The starting design is a 119-residue nanobody, modelled against a DUF2203 domain-containing protein from Actinomycetota.

Target sequence: MAVADRYFTPTEANELLPTVRPLVEGMVAHRRALAVATVRHAQIATKIAGNGGGVRPHEVDELQATIDDEAVEIVRCATALQELGLLVKDLDEGLVDFPALRGDEEVLLCWRLGEDEVAFWHSLDEGFAGRKPLPIE

Starting design: QVQLVESGGGLVQAGGSLRLSCAASGYIDKTMDYGWYRQAPGKERELVAGIFVKFDYTYYADSVKGRFTISRDNAKNTVYLQMNSLKPEDTAVYYCAAWRLSTYFWKYWGQGTQVTVSS

Computed backbone of the complex, before any changes:
Amino acid sequence: MAVADRYFTPTEANELLPTVRPLVEGMVAHRRALAVATVRHAQIATKIAGNGGGVRPHEVDELQATIDDEAVEIVRCATALQELGLLVKDLDEGLVDFPALRGDEEVLLCWRLGEDEVAFWHSLDEGFAGRKPLPIE
Amino acid sequence: QVQLVESGGGLVQAGGSLRLSCAASGYIDKTMDYGWYRQAPGKERELVAGIFVKFDYTYYADSVKGRFTISRDNAKNTVYLQMNSLKPEDTAVYYCAAWRLSTYFWKYWGQGTQVTVSS
């Protein structure tokens, strides 16, 4: 794992959250749209291989274009989050961590999509399940 | 934990061709996606071509479609960018990048290779 490019205080993390939230929302939404399109694409491919009935001529092309666009958008959102200094811990649940310090010790401020604010932290080895409420002590 | 080393950059006249290589090493598996990015002076780094392995999809930015081709040699863990019909506007530092679209996301970058297209 690369050394963190910056460390956040809880205040700094919460001040950045208006920028972070739309990126995480986009990342999760594009991830889900990709999953739906991929399932639909596979279903249509099975019908074509079987007997070809019931498939519109351009539906496969439209689904492929959707899959292509969604994959690129997931990477764009996740890359933007990484460039802000965050760790993207779960693309499906929208979980991100902000590198932070407890004295000289590296810790993580933890935020998941749907939470109003950055309100939790954990050690590097504890993860989401071990998170504790602020303040960092 | 993933190292990416680009090669093949250089000076070429407009209309010419170059082939960039990106050798990947370290913790590499067959689920890795790859991209070529470029950054011209004073501009932001942009994705110009990508391979999304899980979806069997290749991406090209509009500015390079029909001129650039991305490819991969799994046996060598090497990704290529064939650049044809080069224009002065293609002048940039080209970076290889690698990531996985799993639950966890982290993008690794190479050091970059300069491509200069003279008129």

Nothing here is measured: both structures and outcomes are computed predictions. Residues are numbered sequentially along each chain, not by an antibody scheme.

The binder's CDR2 rests F52, F55, Y57 and Y59 on a helical surface that includes target L34, I67, D68, A71 and V72. Its CDR3, from W99 to K107, covers the neighbouring patch around target V75 and forms backbone hydrogen bonds with target V88 and L91. Each round makes one swap in the reference, the best design so far.

Q: Binder K107 lies against target T79 and hydrogen-bonds to it, while its backbone bonds to target Q82. Does K107→N give the target a stronger partner?

A: No, a far weaker one is predicted, with no reliable pose. Asparagine may be too short to reproduce lysine's fit against T79.

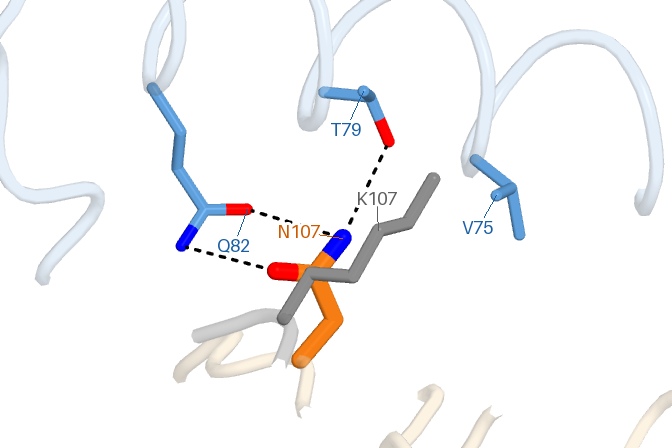
K107→N near target V75, T79 and Q82, with the old side chain gray, the new one orange and target residues blue. Throughout, dashed lines are the polar contacts of just the one model drawn; the text goes by what most predictions agree on, which may be fewer bonds.

Q: Binder W99 rests on target V75. Would skipping W99→F mean missing a better binder?

A: No, predicted binding declines sharply. Phenylalanine still reaches V75, but contacts shift elsewhere: binder F52 loses target V72 and binder F55 loses target I67, while binder Y57 and Y59 gain contacts. The larger ring may help position the surrounding loops.

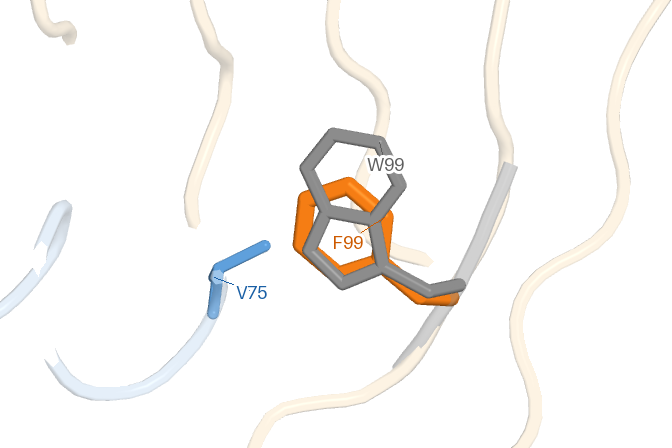
W99→F beside target V75.

Q: Binder Y104 leans on target K89. Is Y104→L affinity-enhancing, affinity-reducing or neutral?

A: Strongly affinity-reducing, in the prediction. No dependable pose emerges, perhaps because leucine offers nothing polar to the charged lysine.

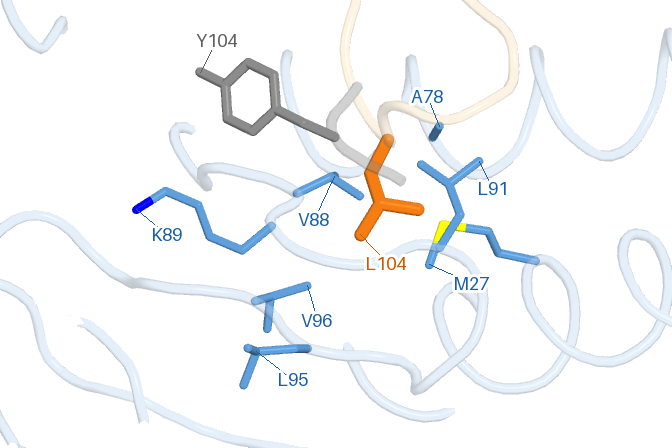
Y104→L laid onto the reference pose, near target V88, K89 and L91.

Q: Binder F55 touches target L34, I67 and A71. Is F55→M predicted to bind more strongly?

A: No, it appears comparable, and the reference stays. Methionine keeps L34 and A71 but loses I67. The backbone bond from binder L101 to target R31 also goes, as does binder F105's contact with target L91. A flexible hydrophobic chain seems an adequate substitute on this greasy patch.

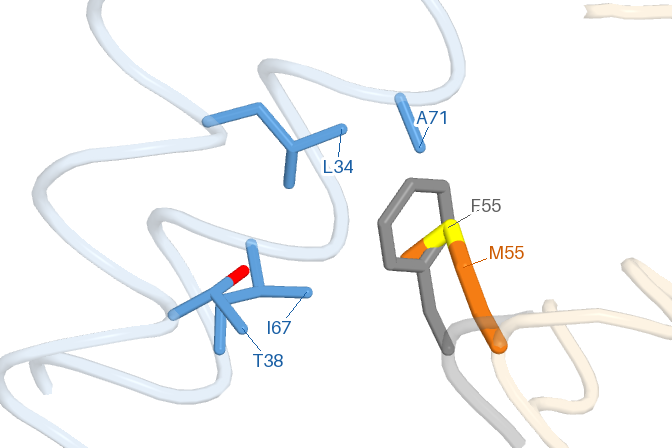
F55→M among target L34, T38, I67 and A71.

Q: Binder S102 hydrogen-bonds to target R31 through its backbone. What would you expect from S102→Y?

A: Expect weaker binding. Tyrosine only grazes target R31 and L91, and the hydrogen bond is gone. A small residue probably lets the backbone approach the arginine more easily.

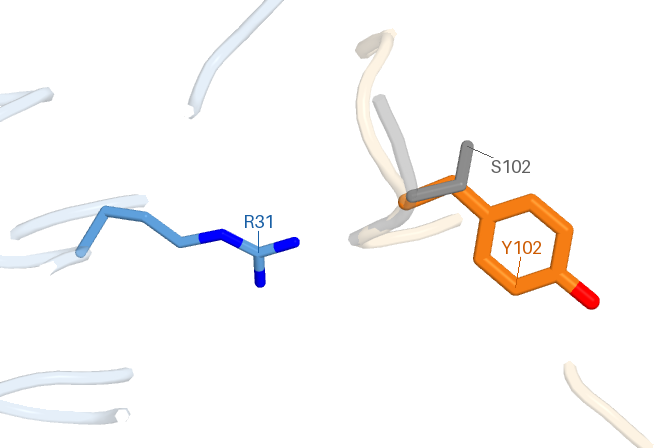
S102→Y beside target R31.

Q: Binder Y57 sits against target D68. Does Y57→W make a stronger partner?

A: No, an equivalent one is predicted, so it is not kept. Tryptophan spreads across target I67, D68 and A71, but binder F55 loses I67. The gain and loss may cancel.

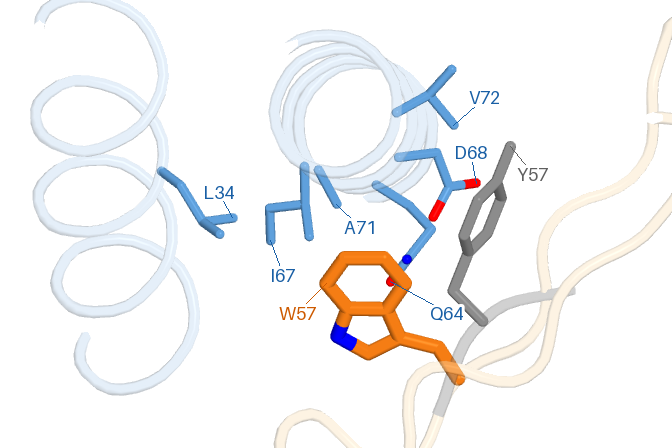
Y57→W near target I67, D68 and A71.

Q: Back at binder Y104, which contacts target K89, would leaving out Y104→F cost us a better binder?

A: No, predicted binding falls steeply, and the pose becomes uncertain. Only the hydroxyl is removed, which suggests that a polar group matters here and a ring alone is not enough.

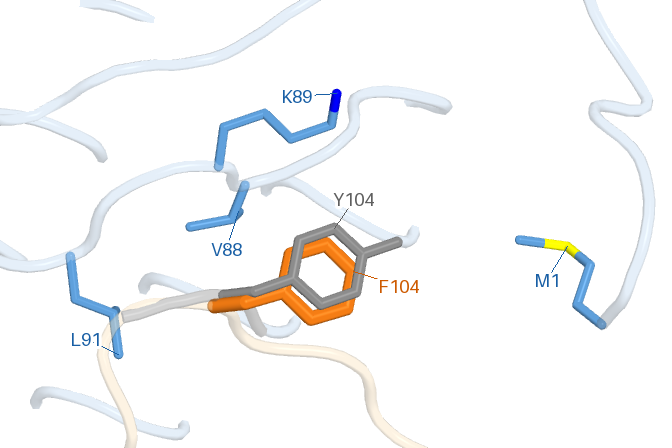
Y104→F with target V88, K89 and L91.

Q: Y57→L replaces the binder ring lying on target D68. How would you classify its effect on affinity?

A: Predicted to be strongly affinity-reducing. The binder adopts a different pose, with leucine against target R31, A35 and T38. A branched, wholly nonpolar side chain may be a poor neighbour for the charged D68.

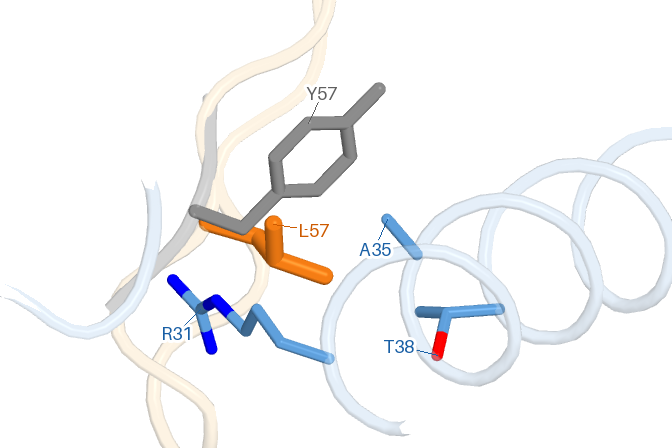
Y57→L near target R31, A35 and T38, with the old binder laid onto the new pose.

Q: Binder L101 nestles against target I74 and V75, and its backbone bonds to target R31. Is L101→P predicted to bind more strongly?

A: No, it appears to bind far more weakly, with no trustworthy placement. Proline restricts the backbone and lacks leucine's reach, so it could disturb both loop shape and hydrophobic packing.

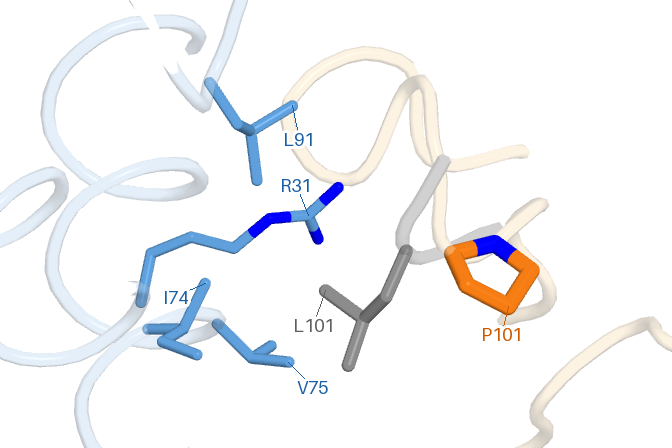
L101→P laid onto the reference pose, near target R31, I74 and V75.

Q: Binder F55 covers target L34, I67 and A71. What should we expect from F55→L?

A: Expect roughly unchanged binding, so phenylalanine stays. Leucine retains only I67, and binder L101 again loses its bond to target R31. Together with methionine, this suggests that the position does not need an aromatic ring.

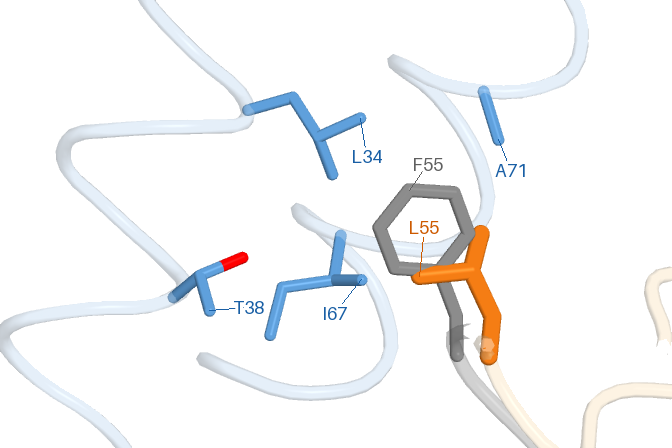
F55→L among target L34, T38, I67 and A71.

Q: Binder L101 meets target I74 and V75 with its side chain and target R31 with its backbone. Does L101→Q offer a stronger partner?

A: No, the predicted partner is much weaker and cannot be placed with confidence. Glutamine has none of proline's backbone restrictions, so lost hydrophobic packing is the likelier common cause.

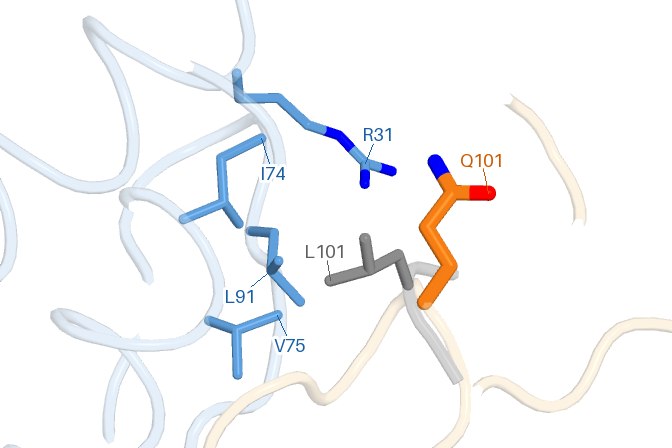
L101→Q laid onto the reference pose, near target R31, I74 and V75.

Q: Binder Y57 still rests on target D68. Would passing over Y57→S mean missing a better binder?

A: Yes, it is predicted to bind better and becomes the reference. Serine hydrogen-bonds to D68, and a small donor plausibly suits the carboxylate better than a bulky ring does. Of the residues tried here, only leucine lacks a side-chain donor, and it fares worst.

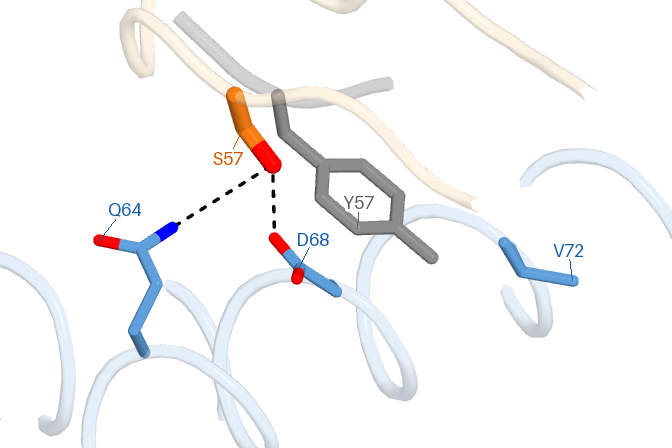
Y57→S with target Q64, D68 and V72.

Q: With S57 in place, binder Y59 touches target V72. Does Y59→V enhance affinity, reduce it or leave it alone?

A: It enhances predicted affinity, and the reference now carries Y57→S/Y59→V. Valine keeps V72 and also contacts target D68. Its compact shape may fit more snugly against the helix.

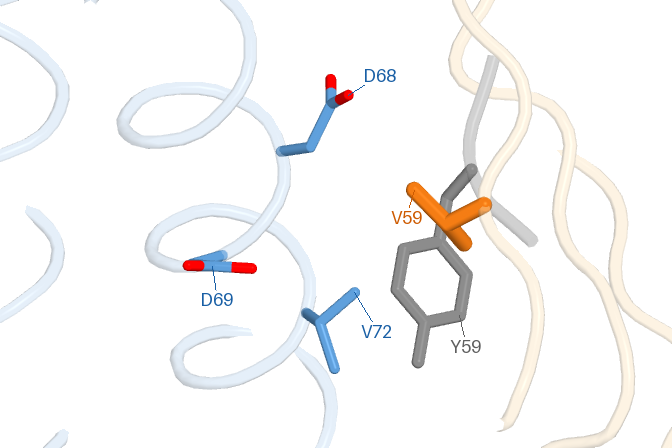
Y59→V near target D68, D69 and V72.

Q: In this reference, binder F105 sits among target V75, A78, V88 and L91, pairing backbones with V88. Is F105→D predicted to bind more tightly?

A: No, it appears far weaker, with no convincing pose. Burying a negative charge among these hydrophobic residues is probably costly.

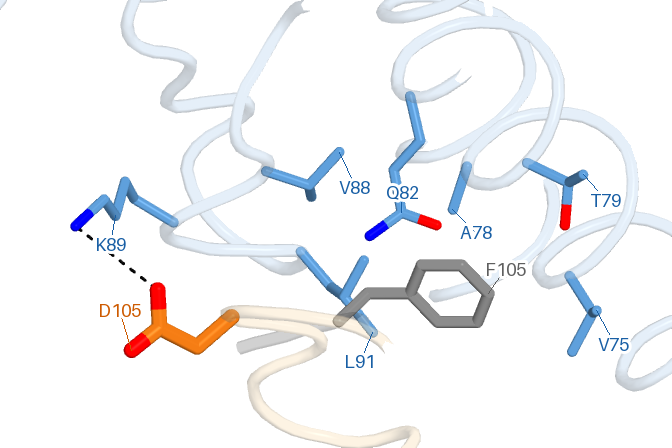
F105→D among target V75, A78, V88 and L91.

Q: Binder Y104 remains against target K89. What would you expect of Y104→D?

A: Expect about the same binding, and the reference holds. Aspartate keeps the K89 contact, although binder F105 loses target L91. An oxygen-bearing side chain may suit the lysine where leucine and phenylalanine do not, though those two swaps come from an earlier reference.

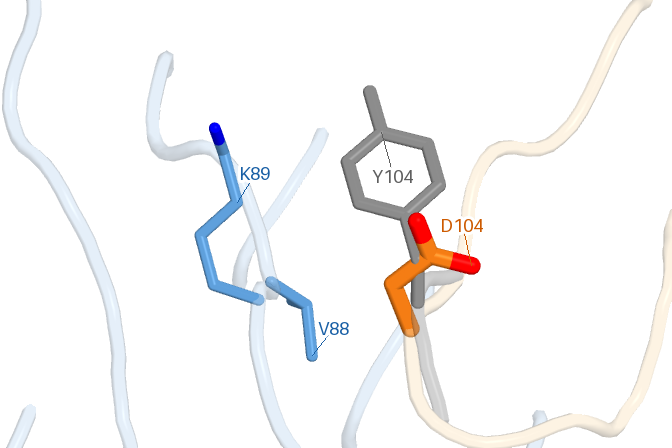
Y104→D beside target V88 and K89.

Q: Binder F105 occupies the patch formed by target V75, A78, V88 and L91. Does F105→S yield a stronger partner?

A: No, a much weaker one is predicted, and its placement is uncertain. Serine is uncharged, so the loss of hydrophobic bulk likely hurts both swaps at this position.

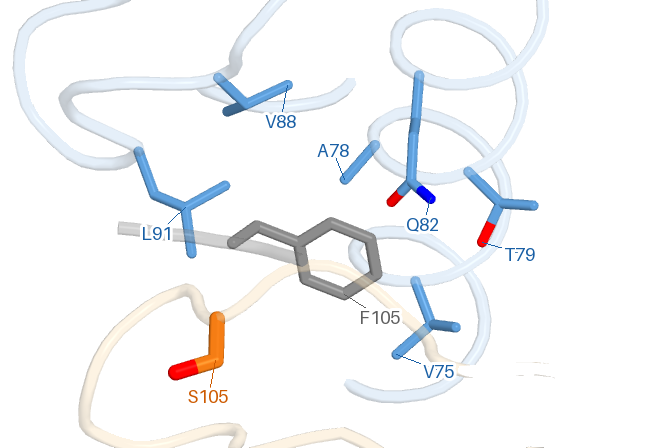
F105→S laid onto the reference pose, among target V75, A78, V88 and L91.

Q: Binder W106 lies across target Q82 and L87. Would dropping W106→Y mean overlooking a better binder?

A: No, computed binding declines heavily, leaving no reliable pose. Tyrosine's smaller ring may fail to span the surface that tryptophan covers.

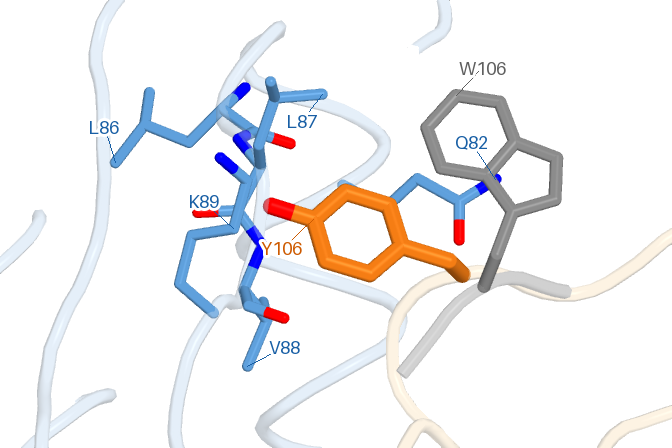
W106→Y laid onto the reference pose, near target Q82 and L87.

Q: Binder K107 touches and hydrogen-bonds to target T79, with a backbone bond to target Q82. Is K107→W enhancing, reducing or neutral for affinity?

A: Strongly reducing, as modelled. Tryptophan contacts target V75, T79 and Q82 but makes neither hydrogen bond. Binder T103 trades its contact with target D90 for a bond to D92, while binder S102 loses target R31 and binder F105 loses target V75. The added bulk seems to unsettle CDR3.

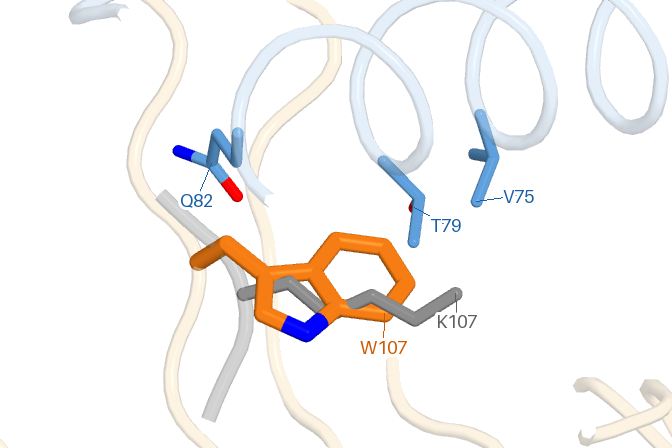
K107→W near target V75, T79 and Q82.

The best design overall is Y57→S/Y59→V. It is predicted to bind far better than the starting design, with a confidently modelled interface.

Final design: QVQLVESGGGLVQAGGSLRLSCAASGYIDKTMDYGWYRQAPGKERELVAGIFVKFDSTVYADSVKGRFTISRDNAKNTVYLQMNSLKPEDTAVYYCAAWRLSTYFWKYWGQGTQVTVSS

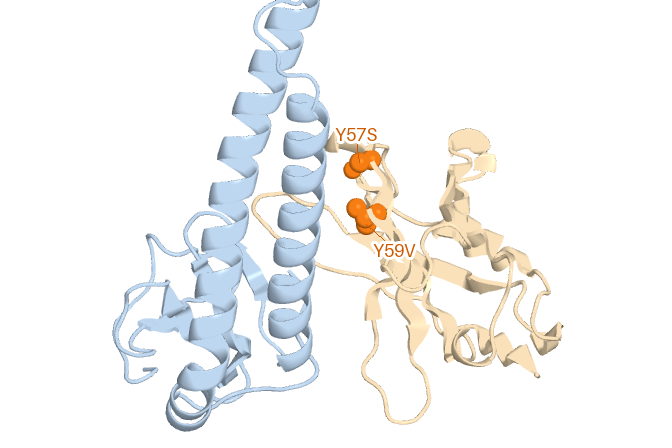
The final complex, with the target pale blue, the binder pale orange and the side chains of Y57→S/Y59→V as orange spheres.

Against this target, the predictions favor leaving CDR3 to carry the interface. That means large hydrophobic side chains at binder W99, L101 and F105 for the surface around target I74, V75 and V88, and binder W106 over target Q82 and L87. They also favor binder K107 bonding to target T79, a small residue at binder 102, and tyrosine or aspartate at binder 104 beside target K89.

In CDR2, binder 55 accepts several hydrophobic side chains, and the predicted gains come from smaller residues: a hydrogen-bonding serine at 57 for target D68 and, alongside it, a compact valine at 59 for target V72. On the binder, the predictions argue against polar residues at 101 or 105, proline at 101, wholly nonpolar ones at 57 or 104, smaller rings at 99 or 106, and giving up the hydrogen bonds at 107.